The target is peptide methionine sulfoxide reductase MsrB, possibly a single domain of it, and the binder is a 78-residue minibinder.

Target sequence: MAPKIQKTEAEWKQQLTDEQFRITRKKGTERAFTGAYHDNKAPGTYRCVCCGTPLFSAETKYESGTGWPSFWAPLSESAIRYESDNSFFMRRVEVLCAACDAHLGHVFEDGPRPTGQRYCLNSAALTFEPVAE

Starting binder sequence: QKKLDEPMKKFINHLKKLIKEAKKLPSKKERIKAFKNILMHMMEYLESMLGEPEEDYKVIEKAINKLRKEVERELAKQ

Structure prediction before any mutation:
């Protein structure tokens, strides 16, 4: 497990775009069907936009129809962590980058086999590294 | 007269598909779960619109509420 990465909000603001900061550090949600990765089908690795930790593989990505990038499993369970989220009159499970606590999105139990899980993430919380040629 | 933009139309069509599929599920327990998940999707979309102009929020909220009433009627049938 990688060491915890801690920065002040000011340091994160300097590093991130306004939208990335709003999403990852202030727990915002990008508008559905507007993000860079909701329809990305290329093979590769999705990394935390804040710290670069690899989080998800395109191999677990699937078309959910929701307008947000969706995965049925993370790269490893140690890459992410979970918190209960009762905001906005909903009971959800928040998904965070384990290394830097970036807000990524939420996980639901309405996903496909083999896990039955849907990791519903914000594109603005991720960068995409395509498979090298 | 505000109209749905393309992302909003895609979401509404997604909801319509989910409702149709949920009605076809064979068990009461599965149908209830599916309809409750659809309501959650509606709330998630509205949450994603909080940063948008109020008129854009209102136009999609109106369209979502029509479908929400349908889902609530389906839940009441269970």
């Amino acid at each position: 497990m990688a060491p915890k990465i801690q920065k002040t909000e000011a340091e994160w603001k300097q590093q991130l775009t306004d939208e990335q900061f709003r999403i990852t550090r202030k727990k915002g949600t990008e508008r559905a069907f507007t993000g860079a990765y909701h329809d990305n089908k290329a093979p590769g690795t999705y990394r935390c936009v804040c710290c670069g930790t690899p989080l998800f593989s395109a191999e677990t990505k699937y078309e959910s129809g929701t307008g947000w990038p969706s995965f049925w499993a993370p790269l490893s369970e140690s890459a992410i962590r979970y918190e209960s989220d009762n905001s906005f009159f909903m009971r959800r499970v928040e998904v965070l980058c384990a290394a830097c606590d970036a807000h990524l999105g939420h996980v639901f139990e309405d996903g496909p086999r083999p896990t039955g899980q849907r990791y519903c993430l914000n594109s603005a919380a991720l960068t995409f590294e395509p498979v090298a040629e | 007269q505000k109209k749905l933009d393309e992302p909003m139309k895609k979401f509404i069509n997604h909801l319509k598909k989910l409702i149709k599929e949920a009605k076809k599920l064979p068990s009461k327990k599965e149908r209830i779960k599916a309809f409750k998940n659809i309501l959650m999707h509606m709330m998630e979309y509205l949450e994603s619109m909080l940063g948008e102009p109020e008129e854009d929020y209102k136009v999609i909220e109106k369209a979502i509420n029509k479908l929400r009433k349908e889902v609530e009627r389906e839940l009441a049938k269970q």

Nothing here was measured in a lab: the structures are computed models, and each effect was called from a structure prediction model's own scoring of the interface.

The first mutant combined Glu44Asp, in the binder's second helix, with Glu52Asp, in the loop after it. Applied to this binder, the pair is predicted to be detrimental to binding the target. In the parent sequence, Glu44 lay against the target's Trp68, Met90 and Phe108, while Glu52 rested on the target's Arg31. Asp44 kept only Trp68 and formed a salt bridge with the target's Arg92; Asp52 formed one with Arg31. Both swaps keep the charge but shorten the side chain, so the lost contact with Met90 and Phe108 may have cost more than the new salt bridges returned. The starting design remained the parent sequence.

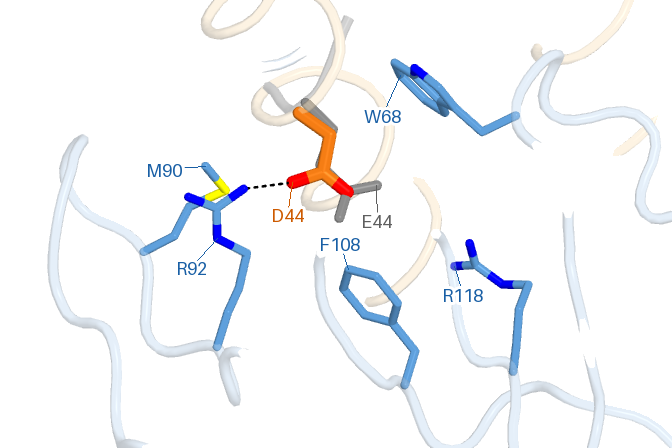
Glu44Asp, with the old side chain in gray, the new one in orange and the target's residues, including Trp68, Met90, Arg92 and Phe108, in blue. Each close-up shows one of several predicted models, with close polar atoms joined by dashes; the text follows the consensus of the predictions, so the two can differ.

The second mutant carried Met40Phe and Glu47Asn, both in the second helix. Summary for the pair: a predicted setback. Met40 had touched the target's Met90 and Arg92, and Phe40 held on to Met90 alone. Glu47 had lain along the target's Phe88 and formed a salt bridge with Arg92; Asn47 made only marginal contact with Thr29 and Arg92. Asparagine has no charge to offer an arginine, which probably hurt, though the two swaps can't be separated here. The parent sequence stayed the same.

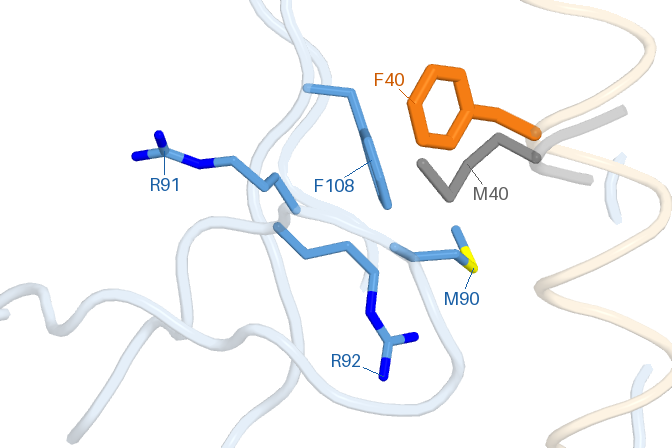
Met40Phe beside the target's Met90, Arg91, Arg92 and Phe108.

Next came Tyr45Glu with Ser48Tyr, again in the second helix. The model suggests that this pair leaves affinity for the target far lower than before. Tyr45 had sat against the target's Ala32, and the small Ser48 had fitted against Thr29 and Trp68. The mutant complex could not be placed with any confidence, so its contacts say nothing reliable. One plausible reading is that a bulky tyrosine crowded the spot where serine fitted, but the contacts can't confirm it. Neither swap was carried forward.

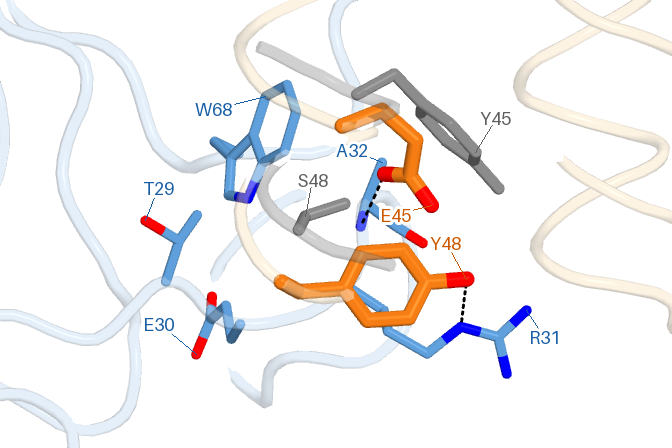
Ser48Tyr and Tyr45Glu near the target's Thr29, Glu30, Arg31, Ala32 and Trp68.

A single swap followed: Asp5Gly, in the loop before the first helix. Applied to this binder, it is predicted to be detrimental to binding the target. Asp5 had formed a salt bridge with the target's Arg31. Glycine has no side chain to do that, and residue 5 lost its lasting contact with the target. The binder's Glu52 picked up a salt bridge to the same arginine, but evidently that did not make up the difference. Asp5 stayed in the parent sequence.

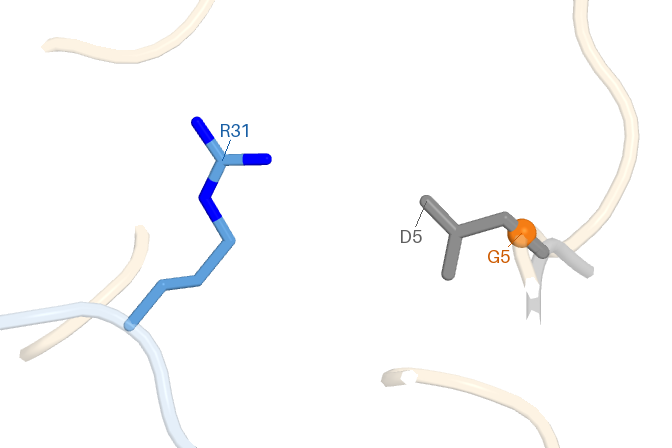
Asp5Gly and the target's Arg31.

The fifth mutant paired Pro7Gln, in the first helix, with Glu47Phe, in the second. Summary for the pair: a large predicted setback. Pro7 had made only light contact with the target's Arg31, Ala32, Phe33 and Thr34, whereas Glu47 had its place on Phe88 and its salt bridge with Arg92. The model gave no trustworthy placement for the mutant. Phenylalanine can't pair with Arg92's charge, which may be part of the problem, but this mutant alone can't apportion the damage. The parent sequence was unchanged.

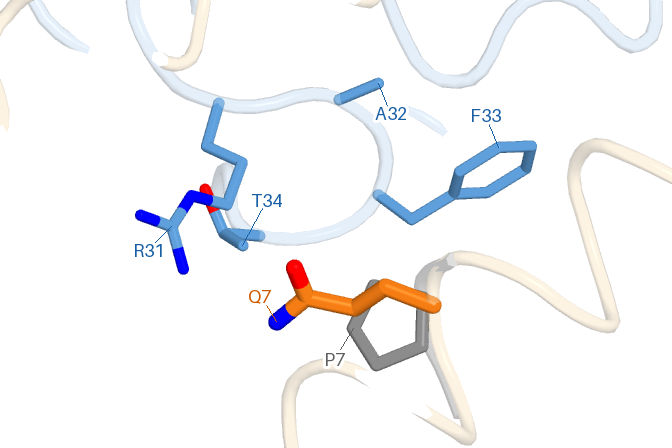
Pro7Gln near the target's Arg31, Ala32, Phe33 and Thr34.

Then His14Phe, in the first helix. The model suggests that this swap leaves affinity for the target higher than before. His14's side chain had hydrogen-bonded to the backbone of the target's Gly65 and rested on that residue. Phe14 gave up the hydrogen bond but covered both Gly65 and Thr66. Elsewhere, the binder's Asn37 gained a hydrogen bond to the target's Asp110, while Met40 lost its contact with Arg92. The likely gain is a larger, less polar surface against this part of the target. With Phe14 in place, this mutant became the parent sequence.

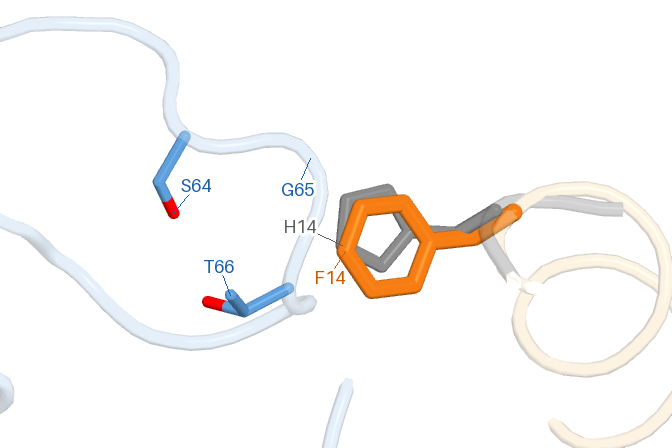
His14Phe against the target's Ser64, Gly65 and Thr66.

On that background, Met40Gln in the second helix was joined by Gly51Glu in the loop that follows. Applied to this binder, the pair is predicted to be beneficial for binding the target. In the new parent sequence, Met40 touched the target's Phe108; Gln40 reached both Met90 and Phe108. Gly51 had no lasting contact, while Glu51 lay against the target's Arg22. A negative side chain beside an arginine is a sensible match, but the gain belongs to the pair, not to either swap alone. Both were carried forward.

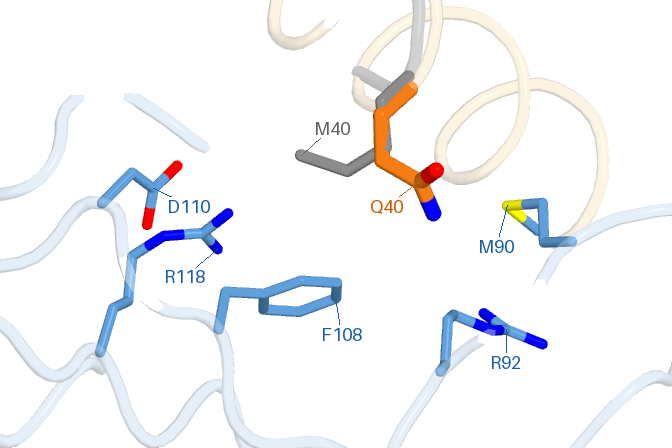
Met40Gln near the target's Met90, Arg92, Phe108, Asp110 and Arg118.

The eighth mutant brought together Met8Trp, in the first helix, and Tyr45Val, in the second. Summary for the pair: a large predicted setback. Met8 had only grazed the target's Arg31, and Tyr45 had covered Ala32. Once more the model had no reliable placement for the mutant, so there are no new contacts to interpret. Valine is smaller than tyrosine and lacks its ring, and tryptophan is much bulkier than methionine; either change could have contributed. The parent sequence kept Met8 and Tyr45.

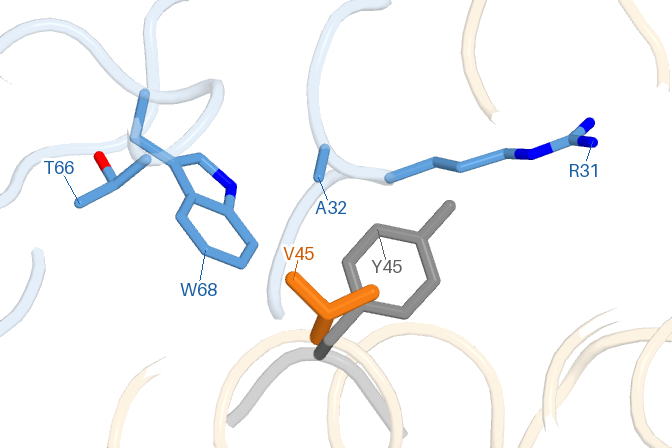
Tyr45Val near the target's Arg31, Ala32, Thr66 and Trp68.

Position 14 came up again with Phe14Ala. The model suggests that this swap leaves affinity for the target lower than before. Phe14 had covered the target's Gly65 and Thr66; Ala14 touched neither and met Phe33 instead. The binder's His41 moved onto Thr66 and Tyr45 onto Trp68, while Ser48 lost Trp68. Alanine is nonpolar but small, so the missing bulk is the likeliest explanation. Phe14 remained.

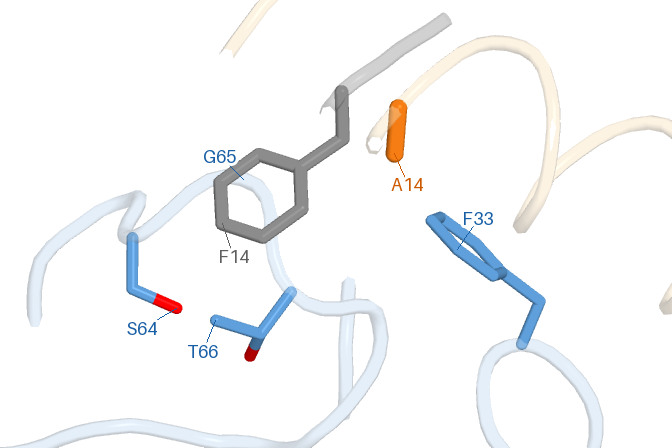
Phe14Ala and the target's Phe33, Ser64, Gly65 and Thr66.

Another double mutant, Glu47Asn with Leu50Asp, altered two positions in the second helix. Applied to this binder, the pair is predicted to be detrimental to binding the target. Glu47 had combined contact with the target's Phe88 and a salt bridge with Arg92; Asn47 only skimmed Met90 and Arg92. Leu50 had rested on Phe88, and Asp50 had no steady partner. The binder's Leu46 and Met43 also left Phe88, Met43 for Phe89. Putting a charge where a greasy side chain met an aromatic ring probably didn't help. The parent sequence stood.

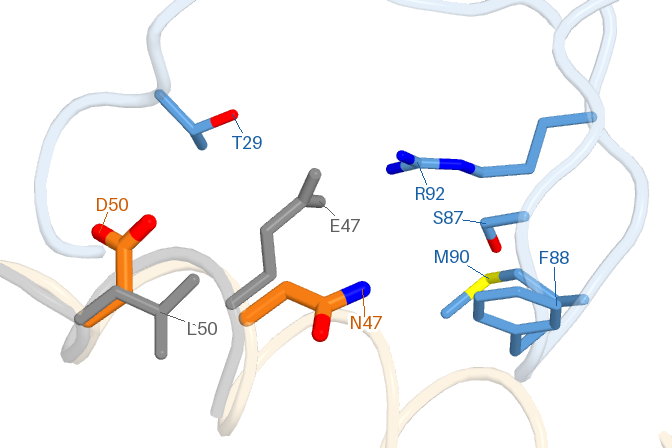
Glu47Asn and Leu50Asp near the target's Thr29, Ser87, Phe88, Met90 and Arg92.

Pro7Gln was then modelled on its own. Summary for this swap: a predicted setback. Pro7 had rested on the target's Arg31, and Gln7 shifted to Phe33. Two contacts appeared elsewhere, from the binder's Glu47 to Met90 and a salt bridge from Glu52 to Arg31. Counting contacts therefore doesn't explain the loss. One possibility is that glutamine, being polar and flexible, suits this mostly nonpolar neighborhood less well than proline. Pro7 was kept.

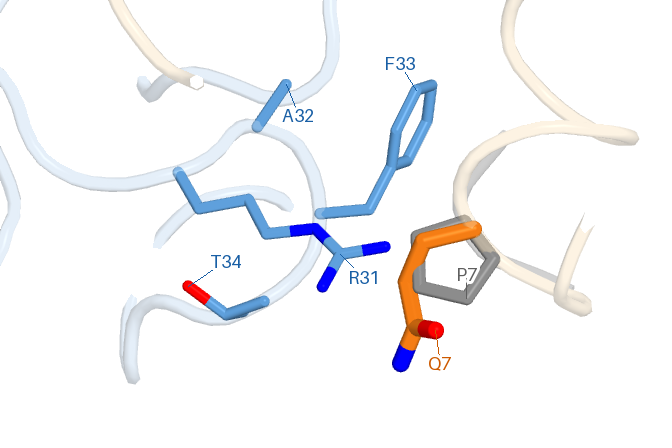
Pro7Gln, without a partner swap, near the target's Arg31, Ala32, Phe33 and Thr34.

In the loop after the second helix, Glu51Tyr was tried. The model suggests that this swap leaves affinity for the target about where it was. Glu51 had lain against the target's Arg22, and Tyr51 did the same. An aromatic ring can rest on an arginine much as a longer acidic side chain can, which may be why little changed. The parent sequence retained Glu51.

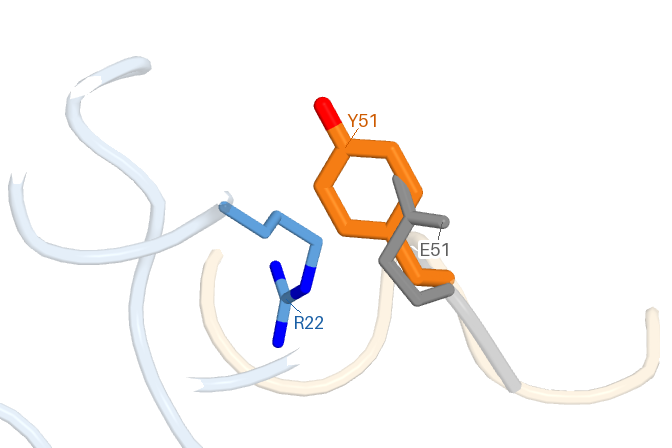
Glu51Tyr and the target's Arg22.

Met49Trp, near the end of the second helix, was next. Applied to this binder, it is predicted to be detrimental to binding the target. Both side chains rested on the target's Arg31, but the surroundings shifted. Glu51 turned its contact with Arg22 into a salt bridge and Tyr45 gained Trp68, while Asp5 lost its salt bridge with Arg31 and Ser48 lost Trp68. Tryptophan's extra bulk may have disturbed those neighbors. Met49 stayed.

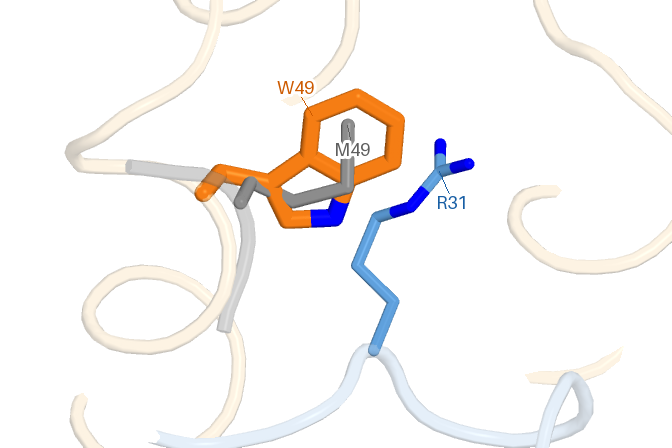
Met49Trp and the target's Arg31.

Two lysines came in together as Asn37Lys and His41Lys, in the second helix. Summary for the pair: a large predicted setback. Asn37 had hydrogen-bonded to the target's Asp110; Lys37 still touched that residue but lost the hydrogen bond. His41 had lightly met Thr66, Asp110 and Arg118. Lys41 formed a salt bridge with Asp110, yet also brought its positive charge close to that of Arg118. That repulsion is a reasonable suspect, though the swaps weren't separated. Neither was kept.

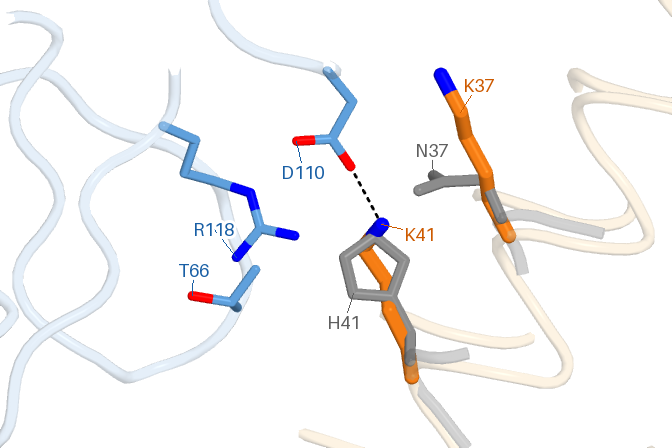
His41Lys and Asn37Lys near the target's Thr66, Asp110 and Arg118.

The next mutant joined Phe11Tyr, in the first helix, to Leu46Phe, in the second. The model suggests that this pair leaves affinity for the target higher than before. Phe11 had touched the target's Phe33 alone, while Tyr11 spanned Ala32, Phe33 and Thr66. Leu46 and Phe46 both rested on Phe88. Tyrosine keeps the aromatic ring and adds a polar hydroxyl, which may suit this mixed surface, but Phe46 could have contributed too. Both swaps entered the parent sequence.

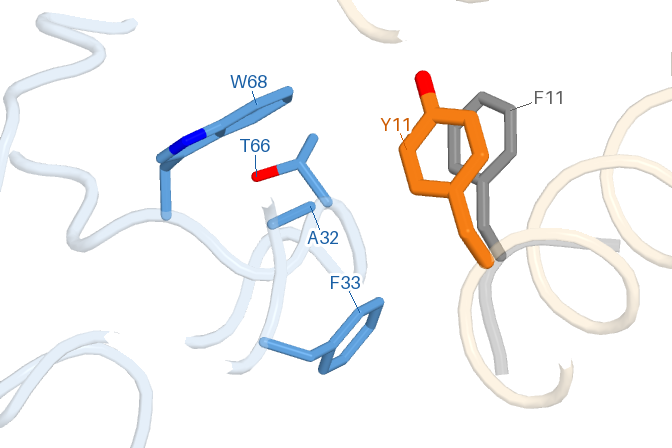
Phe11Tyr near the target's Ala32, Phe33, Thr66 and Trp68.

Back at position 40, the swap was Gln40Phe. Applied to this binder, it is predicted to be roughly neutral for binding the target. Gln40 had rested on the target's Met90; Phe40 touched Met90, Arg92 and Phe108. The broader contact brought no clear gain, and the contacts don't say why. Gln40 remained in the parent sequence.

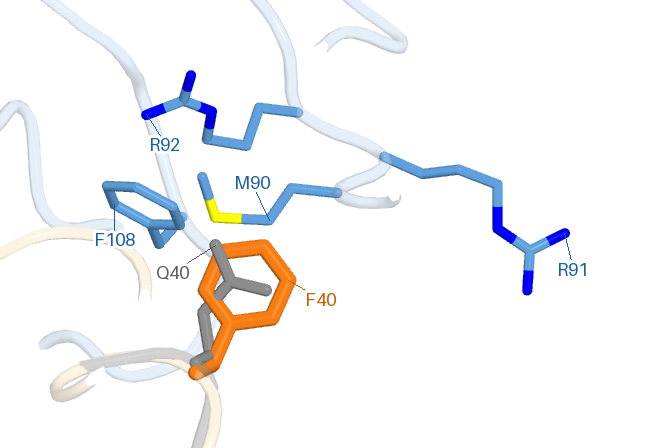
Gln40Phe near the target's Met90, Arg91, Arg92 and Phe108.

Position 51 was revisited with Glu51Pro. Summary for this swap: a neutral change, as predicted. Glu51's contact with the target's Arg22 dwindled to a brush, the binder's Phe46 lost Phe88, and Ser48 lost Trp68. Those losses would suggest a weaker interface, so the contacts leave the flat result unexplained. Glu51 was retained.

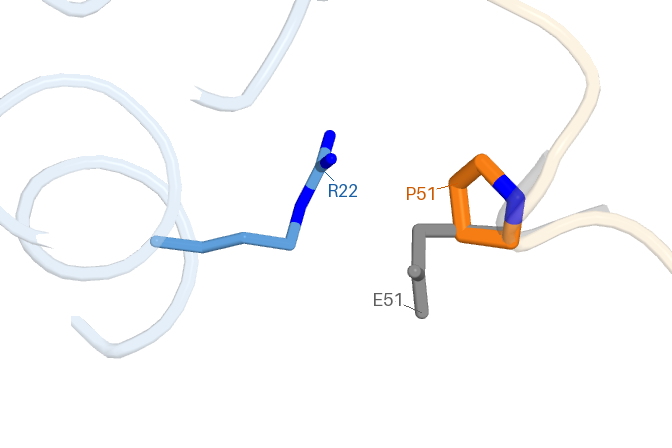
Glu51Pro and the target's Arg22.

Glu52Asp, now without a partner, returned to the same loop. The model suggests that this swap leaves affinity for the target lower than before. Glu52 had rested on the target's Arg31, whereas Asp52 only grazed Arg22 and Arg31. Glu51 gained hydrogen bonds to Arg22, through its backbone, and to Thr29, and Glu47 gained one to Ser87. Against that, Phe46 lost Phe88, Met49 lost Arg31 and Glu51 no longer lay against Arg22. Aspartate's shorter reach is the simplest explanation. Glu52 stayed.

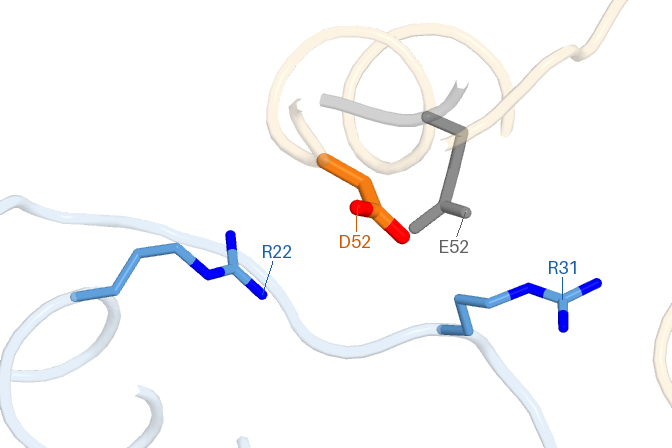
Glu52Asp near the target's Arg22 and Arg31, with the old binder laid onto the new pose.

The overall best is therefore the mutant with Tyr11 and Phe46, built on Phe14, Gln40 and Glu51. Its interface is predicted with confidence, and it is expected to bind far better than the starting design.

Best binder sequence: QKKLDEPMKKYINFLKKLIKEAKKLPSKKERIKAFKNILQHMMEYFESMLEEPEEDYKVIEKAINKLRKEVERELAKQ

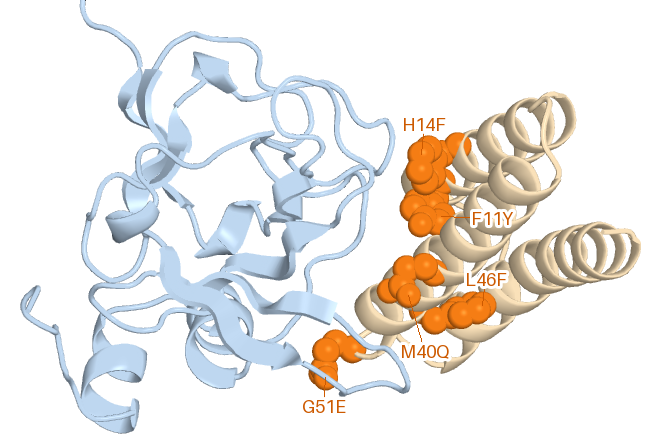
The whole final complex, with the target in pale blue, the binder in pale orange and the side chains that differ from the start as orange spheres.

What does this target want from a binder? On the first helix, the predictions favor a large aromatic at position 14, against the target's Gly65 and Thr66: phenylalanine did better than either histidine or alanine. Position 11 also appears to suit an aromatic, with tyrosine favored over phenylalanine, though only alongside Phe46. Proline is preferred to glutamine at position 7.

The target's arginines call for acidic partners, but reach matters. Asp5 is favored over glycine beside Arg31, while position 52 favors glutamate over the shorter aspartate. Glu47, which pairs with Arg92 and also covers Phe88, looks worth keeping: asparagine and phenylalanine both accompanied losses there, though always with another swap. Position 51, near Arg22, is tolerant, with glutamate, tyrosine and proline predicted to be about equal.

Along the second helix, nonpolar side chains at 43, 46 and 50 cover Phe88. Leu50Asp came with a loss, so a charge there looks risky, if unproven. Position 40 accepts glutamine or phenylalanine about equally, and Met49 is favored over tryptophan. Tyr45 and Ser48 are prudent to keep, though their swaps were never tested alone. Finally, the predictions advise against lysines at 37 and 41 together, where Asp110 may look inviting but Arg118 is close by.